# Substitutions in a minibinder against UniProt P40896

The target is the protein with UniProt accession P40896, or possibly one domain of it.

Target sequence: MLMPKSVALLRIRYTLEAALARGFTTVRDCGGAEGFLKAEIRQGSLNGPRLITCGHAISQTGGHGDLRSGALPASAFDSCSCHFGQVGVVADGVPECYKAAREEFRRGADFIKIMGGGGVASPTDKISNKQFCDDEIKALVDVANSYHTYVTAHAYTAEAIQNCIKLGVKGIEHGNLLDERTAELMAELGCYLTPTLVTYKVMGSDQFSAFLGPENSRKNTEVLYKGIDAMKIAQKKKVKICFGSDLLGPLYGYQTQEFRIRGKVQTTQEILLSATVTPAEMNGLGDKLGQIKPGFIADLLMMKSNPLDDITILDEPESNILFVMKEGRIY

Starting binder sequence: GDEVRIEIYILPGVSPELAERLKEALKELAKELGAKLEVEIRVENGIIRLEVRIDSPEAERLREEILMLLFELIYELMEE

Co-folded model of the target and the binder:
């Protein structure tokens, strides 16, 4: 997107304020949210959820986070896209991976996001790609461990997922093409899965499919039909599942539809835990967030109706949320 | 004017201590407001189910006040 940074920043403010109003008191961002946003929210200059951020997602050359056209020279990366909408950085080889991860922590990241496989919306990779060599992934994991946090990876395929988690990656984003063996391994290793089914449903709709080029539309179609099946497998194998939507730009308003989609696969209690207890545990906050107990931070929703009876009320927050409390303050 | 009934579910990870504190606070509120309150509480699998029945000519107005006081009480208990 070629809009000025000032316009992009104003849209991020609206997005964060809207997310808080929809009941999301904490949001984990996997690329693009910078440390200054956390400071503005903490100071009260901006109303928004508590942010858990990775800074930039780390990608290999030609990987999912490398948004350069294949027609551009290798040197073009620094001049074209890095000033606006920069959700990723490129690192090749072990020393560059060390530096990239450390730079994100220097800038205030809480965890490291990597592109462990190909994506839908990237111009120069395929969903079937496995990305990074093993020593590069290990380097990124080693850095995150030294900061007492974790690496999470974008990955769709069983092969990419297994490669990442065997090397110490703690979380998998999306995972639409995982199989039973992969789910068994994730559960054994205590890994977390964050499915994001709504983004593929919305991007595949007639209204929005034009945002994707022909190649990206084909990629999106491939993952659209497999995501629900993959989630059923993960649930059956007792993989720890977190709530996520992965919505970009103008699509962010659809984020609560994820609750409705998950109602077809998970029980209402499983869905609520995936949005509260499980992600708090993943982020090392299981003794501070996600439960209503003494000593926990007062993030509370008061609802008109009981979501245990009907999870779809969470997809209608304007009609069903009476109050949103974050850190004891009502918004 | 009929009796107003409020069913409240509190989750997740709630404690029996929270349940007892909520019960005591609601009884004290009833004394202060002169309202008849019947409070029934169950704790099951980390979920508090709280039923409050208000028998008062002002029951609808009191409903909103009770909800806000419960919200504030839960906040105070979490801060302990």
């Amino acid at each position: 997107m070629l809009m000025p940074k000032s316009v992009a920043l104003l849209r991020i403010r609206y997005t964060l304020e809207a997310a808080l109003a929809r009941g999301f008191t904490t949001v984990r961002d996997c690329g693009g949210a910078e440390g200054f946003l956390k400071a503005e929210i903490r100071q009260g200059s901006l109303n928004g959820p508590r942010l858990i951020t990775c800074g930039h997602a780390i990608s290999q050359t030609g990987g999912h986070g490398d948004l350069r056209s294949g027609a551009l020279p290798a040197s073009a990366f620094d001049s074209c896209s890095c000033h606006f909408g920069q959700v990723g950085v490129v690192a090749d080889g072990v020393p560059e991976c060390y530096k990239a991860a450390r730079e994100e922590f220097r800038r205030g990241a809480d965890f490291i996001k990597i592109m462990g496989g190909g994506g839908v919306a990237s111009p120069t990779d395929k969903i079937s790609n496995k990305q990074f060599c093993d020593d590069e992934i290990k380097a990124l994991v080693d850095v995150a461990n030294s900061y007492h946090t974790y690496v999470t990876a974008h990955a769709y395929t069983a092969e990419a997922i297994q490669n990442c988690i065997k090397l110490g990656v703690k979380g998998i984003e999306h995972g639409n093409l995982l199989d039973e063996r992969t789910a068994e391994l994730m559960a054994e290793l205590g890994c977390y899965l964050t499915p994001t089914l709504v983004t593929y449903k919305v991007m595949g709709s007639d209204q929005f499919s034009a945002f994707l080029g022909p190649e990206n539309s084909r990629k999106n179609t491939e993952v659209l039909y497999k995501g629900i099946d993959a989630m059923k497998i993960a649930q059956k194998k007792k993989v720890k599942i977190c709530f996520g939507s992965d919505l970009l730009g103008p699509l962010y308003g659809y984020q609560t539809q994820e609750f409705r989609i998950r109602g077809k696969v998970q029980t209402t209690q499983e869905i609520l835990l995936s949005a509260t207890v499980t992600p708090a545990e993943m982020n090392g906050l299981g003794d501070k967030l996600g439960q209503i107990k003494p000593g926990f931070i007062a993030d509370l929703l008061m609802m008109k109706s009981n979501p245990l009876d009907d999870i779809t009320i969470l997809d209608e927050p304007e009609s069903n949320i009476l109050f949103v409390m974050k850190e004891g303050r009502i918004y | 004017g009929d009796e107003v009934r409020i069913e409240i579910y509190i989750l997740p990870g709630v404690s029996p201590e929270l349940a007892e504190r909520l019960k005591e606070a609601l009884k004290e509120l009833a004394k202060e407001l002169g309202a008849k309150l019947e409070v029934e509480i169950r704790v099951e699998n980390g979920i508090i189910r709280l039923e409050v029945r208000i028998d008062s000519p002002e029951a609808e107005r009191l409903r909103e006040e009770i909800l806000m006081l419960l919200f504030e009480l839960i906040y105070e208990l979490m801060e302990e």

All structures and binding outcomes here are computed predictions, not measurements.

Round 1. The binder takes L to F at position 11, in strand 1, and L to E at position 69, in helix 2. L11 touches target L308, while L69 has no steady partner. Predicted binding falls relative to the starting design, which remains the working design. The variant cannot be placed reliably on the target, so contacts offer no explanation.

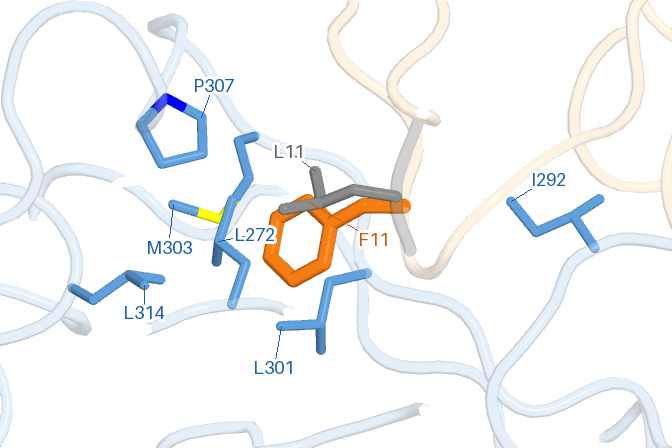
L to F at position 11 near target L301, M303 and P307, with the old binder overlaid on the new pose (old side chain gray, new orange, target residues blue). In every panel, a dashed line is a polar contact in that particular model; the discussion ignores those that don't recur across predictions.

Round 2. The substitutions are L to F at position 11 and, in helix 2, R to L at 63, L to M at 67 and L to E at 69. L11 touches target L308 and L67 target M302; the others make no lasting contact. The variant is predicted to gain a great deal of affinity and becomes the working design. F11 forms a backbone hydrogen bond with target L301 and lies against M303 and P307. Binder M67 reaches target M302 and F323. Binder Y9 gains a backbone bond to target M303, while binder P12 loses one to target I292. Strand 1 probably pairs better with the target's strand, but F11 and E69 also appear in round 1, so the gain seems to depend on the combination.

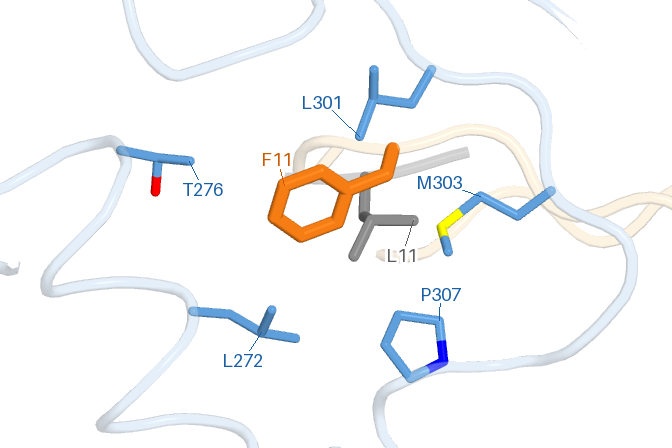
L to F at position 11 near target L301, M303 and P307, with the old binder overlaid on the new pose.

Round 3. V to T at position 4, A to K at 30 and E to R at 60 replace binder residues with no steady target partners. Versus the working design, the variant is predicted to bind about equally well and is dropped. Binder R21 picks up target P294, but the new side chains stay unengaged, which may explain the tie.

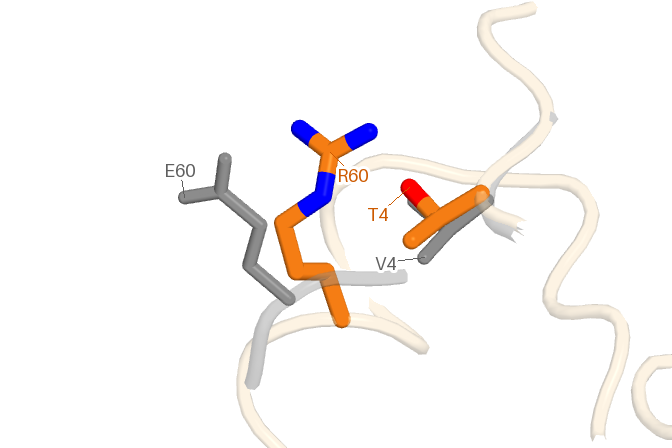
V to T at position 4 and E to R at 60, with no target residue near enough to draw.

Round 4. Helix 2 is altered by L to R at position 63, M to L at 67 and E to L at 69. Of these, only M67 touches the target, at M302 and F323. The modelled grip is probably loosened, and the working design stands. L67 keeps both partners, so the contacts give no reason. This variant is the starting binder plus F11, suggesting that F11 alone falls short of the round 2 combination.

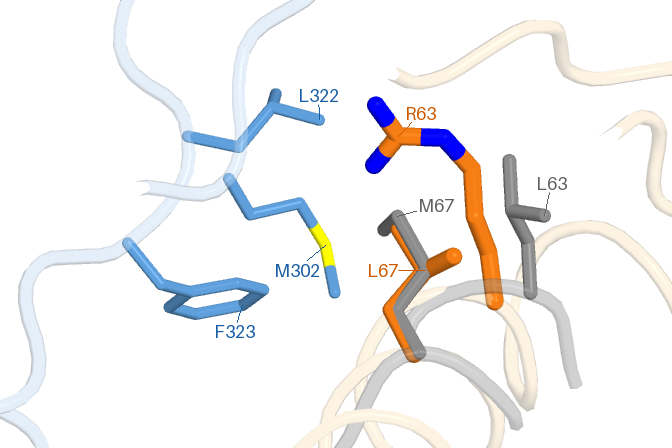
M to L at position 67 and L to R at 63, with target M302, L322 and F323.

Round 5. I to R at position 10 replaces a strand 1 residue resting on target I292 and M302, and E to V at 17 replaces a helix 1 residue touching target P294. The pair greatly hinders predicted binding and is discarded. No dependable binding arrangement emerges. Placing a charge against hydrophobic residues is a plausible cause, though the two substitutions are not separated.

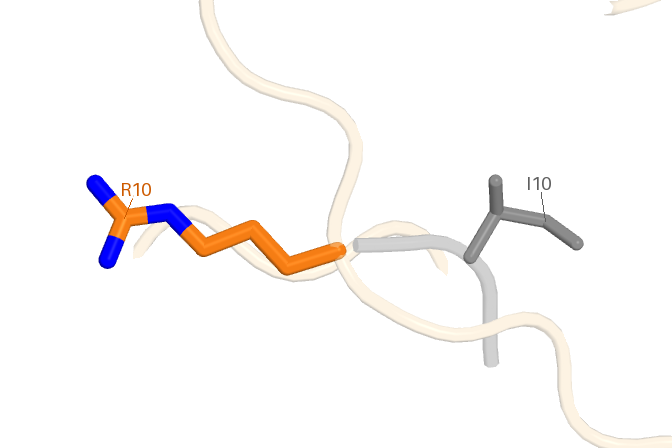
I to R at position 10, with the old binder overlaid on the new pose and no target residue near enough to draw.

Round 6. The binder takes A to K at position 30, L to M at 63 and M to L at 67. Only M67 has target partners, M302 and F323. The substitutions are predicted to render it more potent at binding, and all are carried forward. L67 touches just M302 in this model, K30 and M63 make no steady contact, and binder R21 gains target P294. That contact also appears in the round 3 tie, leaving the improvement unexplained.

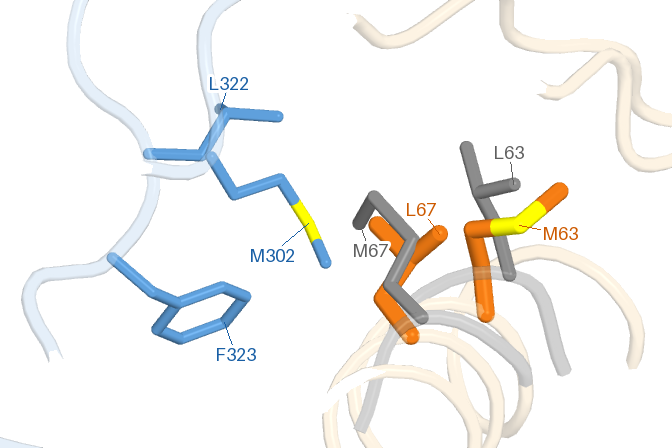
M to L at position 67 and L to M at 63, with target M302, L322 and F323.

Round 7. The substitutions are E to T at position 7, where strand 1 grazes target M303 and K304, and L to F at 33, a helix 1 site without a partner. Computed binding is about level with the working design, which is retained. T7 remains peripheral and F33 unengaged. Binder R21 loses target P294 and binder M78 loses target L300, apparently at little cost.

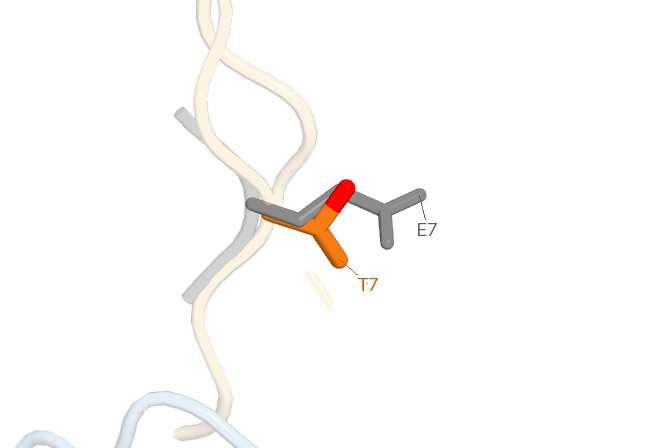
E to T at position 7, with no target residue near enough to draw.

Round 8. The binder takes R to E at position 5, L to F at 33, K to E at 36 and M to K at 68. Only M68, in helix 2, meets the target, at F323 and I330. The variant is expected to keep roughly the same affinity and is not adopted. K68 holds both partners, perhaps because lysine's hydrocarbon stem can stand in for methionine. Binder I10, R21 and M78 lose target I292, P294 and L300, respectively.

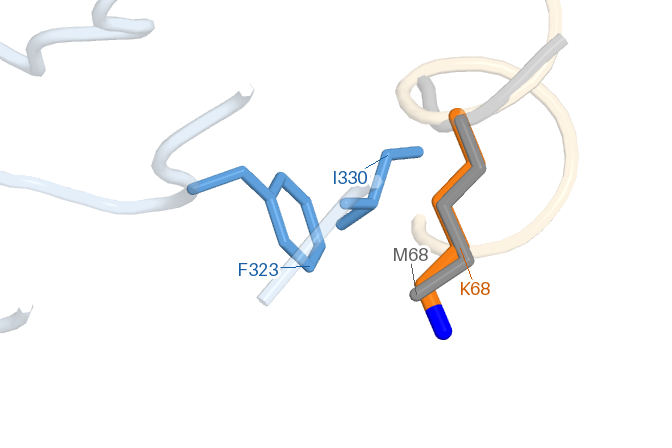
M to K at position 68, with target F323 and I330.

Round 9. E to R at position 28 and L to F at 33, both outside the interface, accompany M to K at 68, where methionine touches target F323 and I330. The variant binds about as well in the prediction, so the working design stays. K68 preserves those contacts, R28 and F33 add none, and binder M78 again loses target L300.

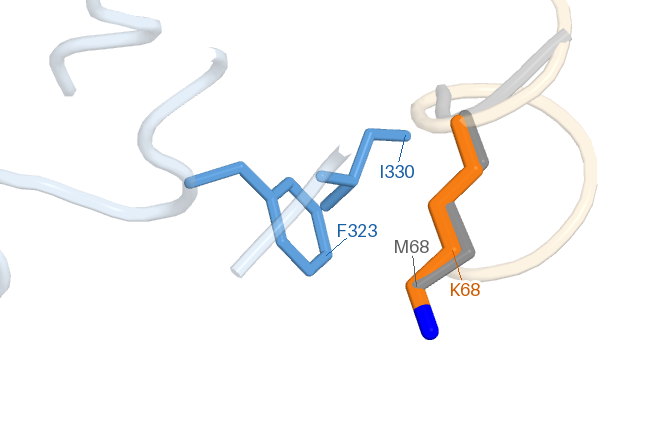
M to K at position 68, beside target F323 and I330.

Round 10. The binder is altered by E to R at position 40, an unengaged strand 2 site, and M to K at 68, against target F323 and I330. Its predicted grip is about as it was, and neither substitution is kept. R40 finds no partner, K68 retains both, and binder M78 loses target L300.

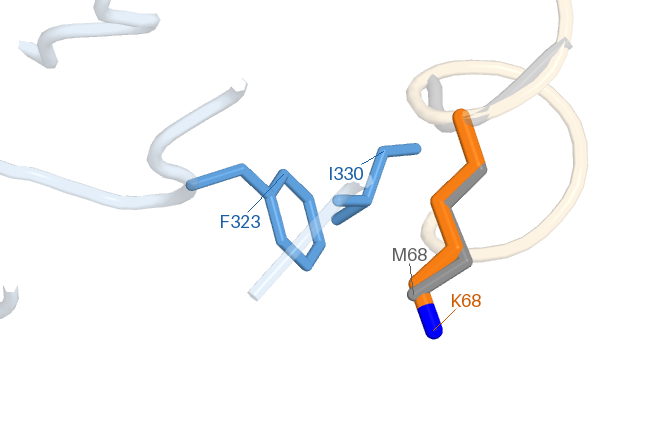
M to K at position 68, near target F323 and I330.

Round 11. M to K at position 68 is tried alone, replacing the methionine against target F323 and I330. It is predicted to be roughly binding-neutral and is not adopted. Lysine touches the same residues, suggesting that this site accepts either long, flexible side chain.

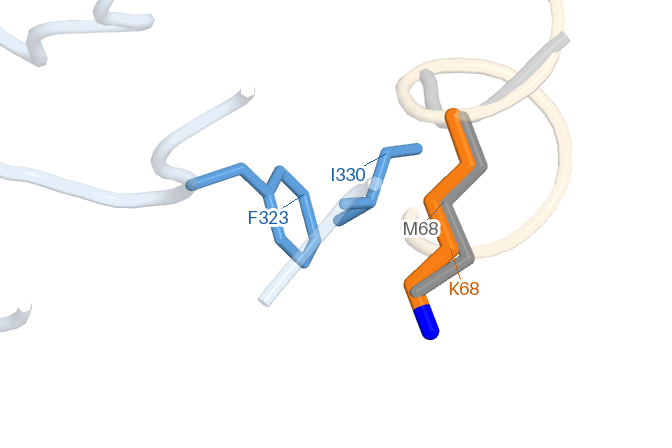
Target F323 and I330 beside M to K at binder position 68.

Round 12. The substitutions are E to T at position 7, E to R at 40 and M to K at 68. E7 brushes target M303 and K304, E40 has no partner, and M68 meets target F323 and I330. Together they render the binder slightly more potent in predicted binding and enter the working design. The contacts are unchanged and do not explain this. Each substitution appears in an earlier tie, so none earns the credit alone.

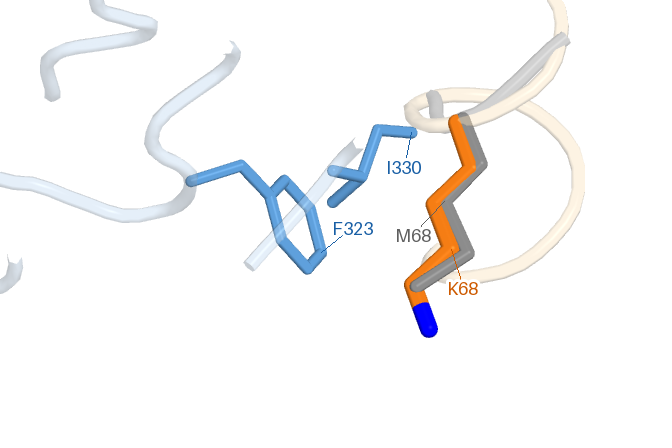
M to K at position 68, next to target F323 and I330.

Round 13. The binder takes F to L at position 11, K to L at 68 and E to V at 80. F11 bonds to the backbone of target L301 and rests against L301 and P307; K68 touches target F323 and I330, and E80 is unengaged. The predicted result is a large loss of binding, and the variant is dropped. Its position on the target is uncertain. Losing the aromatic ring may contribute, although the starting binder docks with L11 and the other substitutions could share the blame.

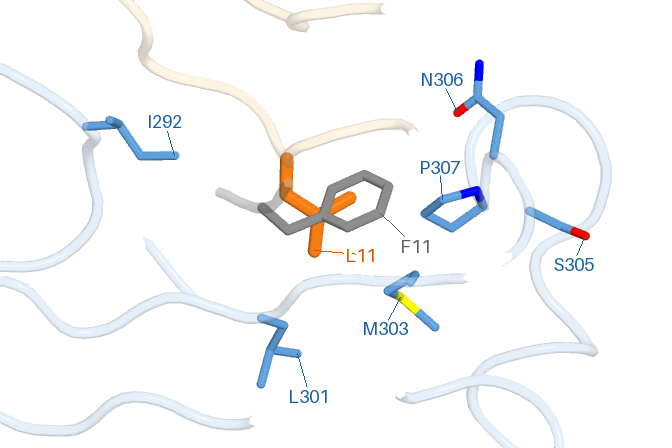
F to L at position 11, with target L301, M303 and P307.

Round 14. F to W at position 71 changes a helix 2 residue surrounded by target L300, L301, M302, F323, V324, M325 and I330. The variant is predicted to lose much of its affinity and is rejected. W71 keeps all of these except V324. Binder I10 trades target I292 and M302 for L300, and binder E64 loses target F323. The larger ring probably overfills the pocket and displaces its neighbours.

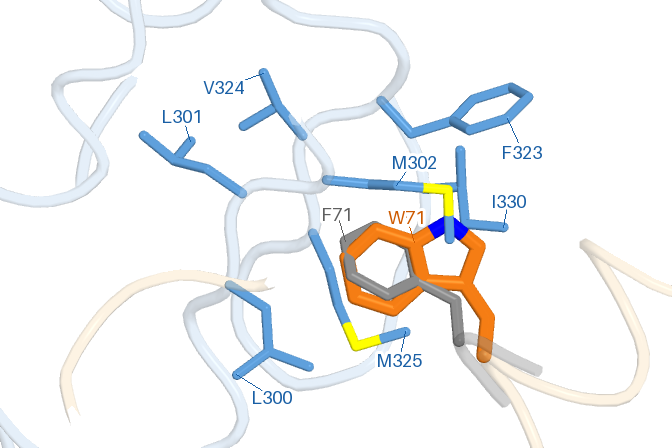
F to W at position 71, among target L300, L301, M302, F323, V324, M325 and I330.

The best design comes from round 12 and is predicted to bind far better than the start, with a confidently modelled interface. It carries T7, F11, K30, R40, M63, K68 and E69.

Final sequence: GDEVRITIYIFPGVSPELAERLKEALKELKKELGAKLEVRIRVENGIIRLEVRIDSPEAERLMEEILKELFELIYELMEE

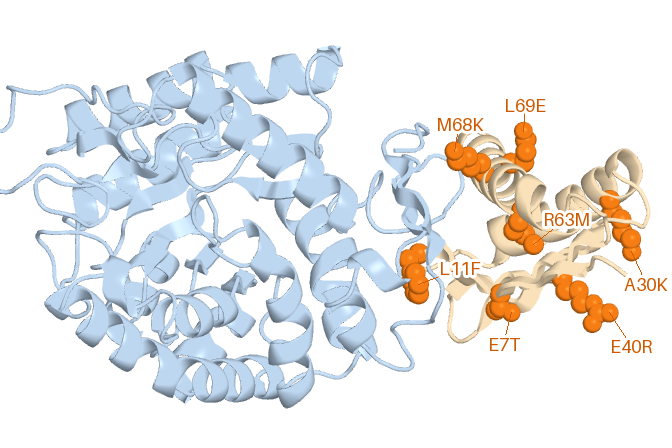
The final complex, with the target pale blue, the binder pale orange and side chains that differ from the start as orange spheres.

The predictions favor a binder that combines strand pairing with hydrophobic packing. Binder Y9 and F11 make backbone bonds to target M303 and L301, with phenylalanine at 11 against target P307 and a nonpolar residue at 10 against target I292 and M302. Binder G13 and S15 add backbone bonds to target I292.

On helix 2, the models favor phenylalanine at 71, flanked by the nonpolar or aromatic L67, I74, Y75 and M78. Leucine or methionine can serve at 67, and methionine or lysine at 68. The clearest thing to avoid is tryptophan at 71. Arginine at 10 and a return to leucine at 11 also look unfavorable, though both are tried only alongside other substitutions.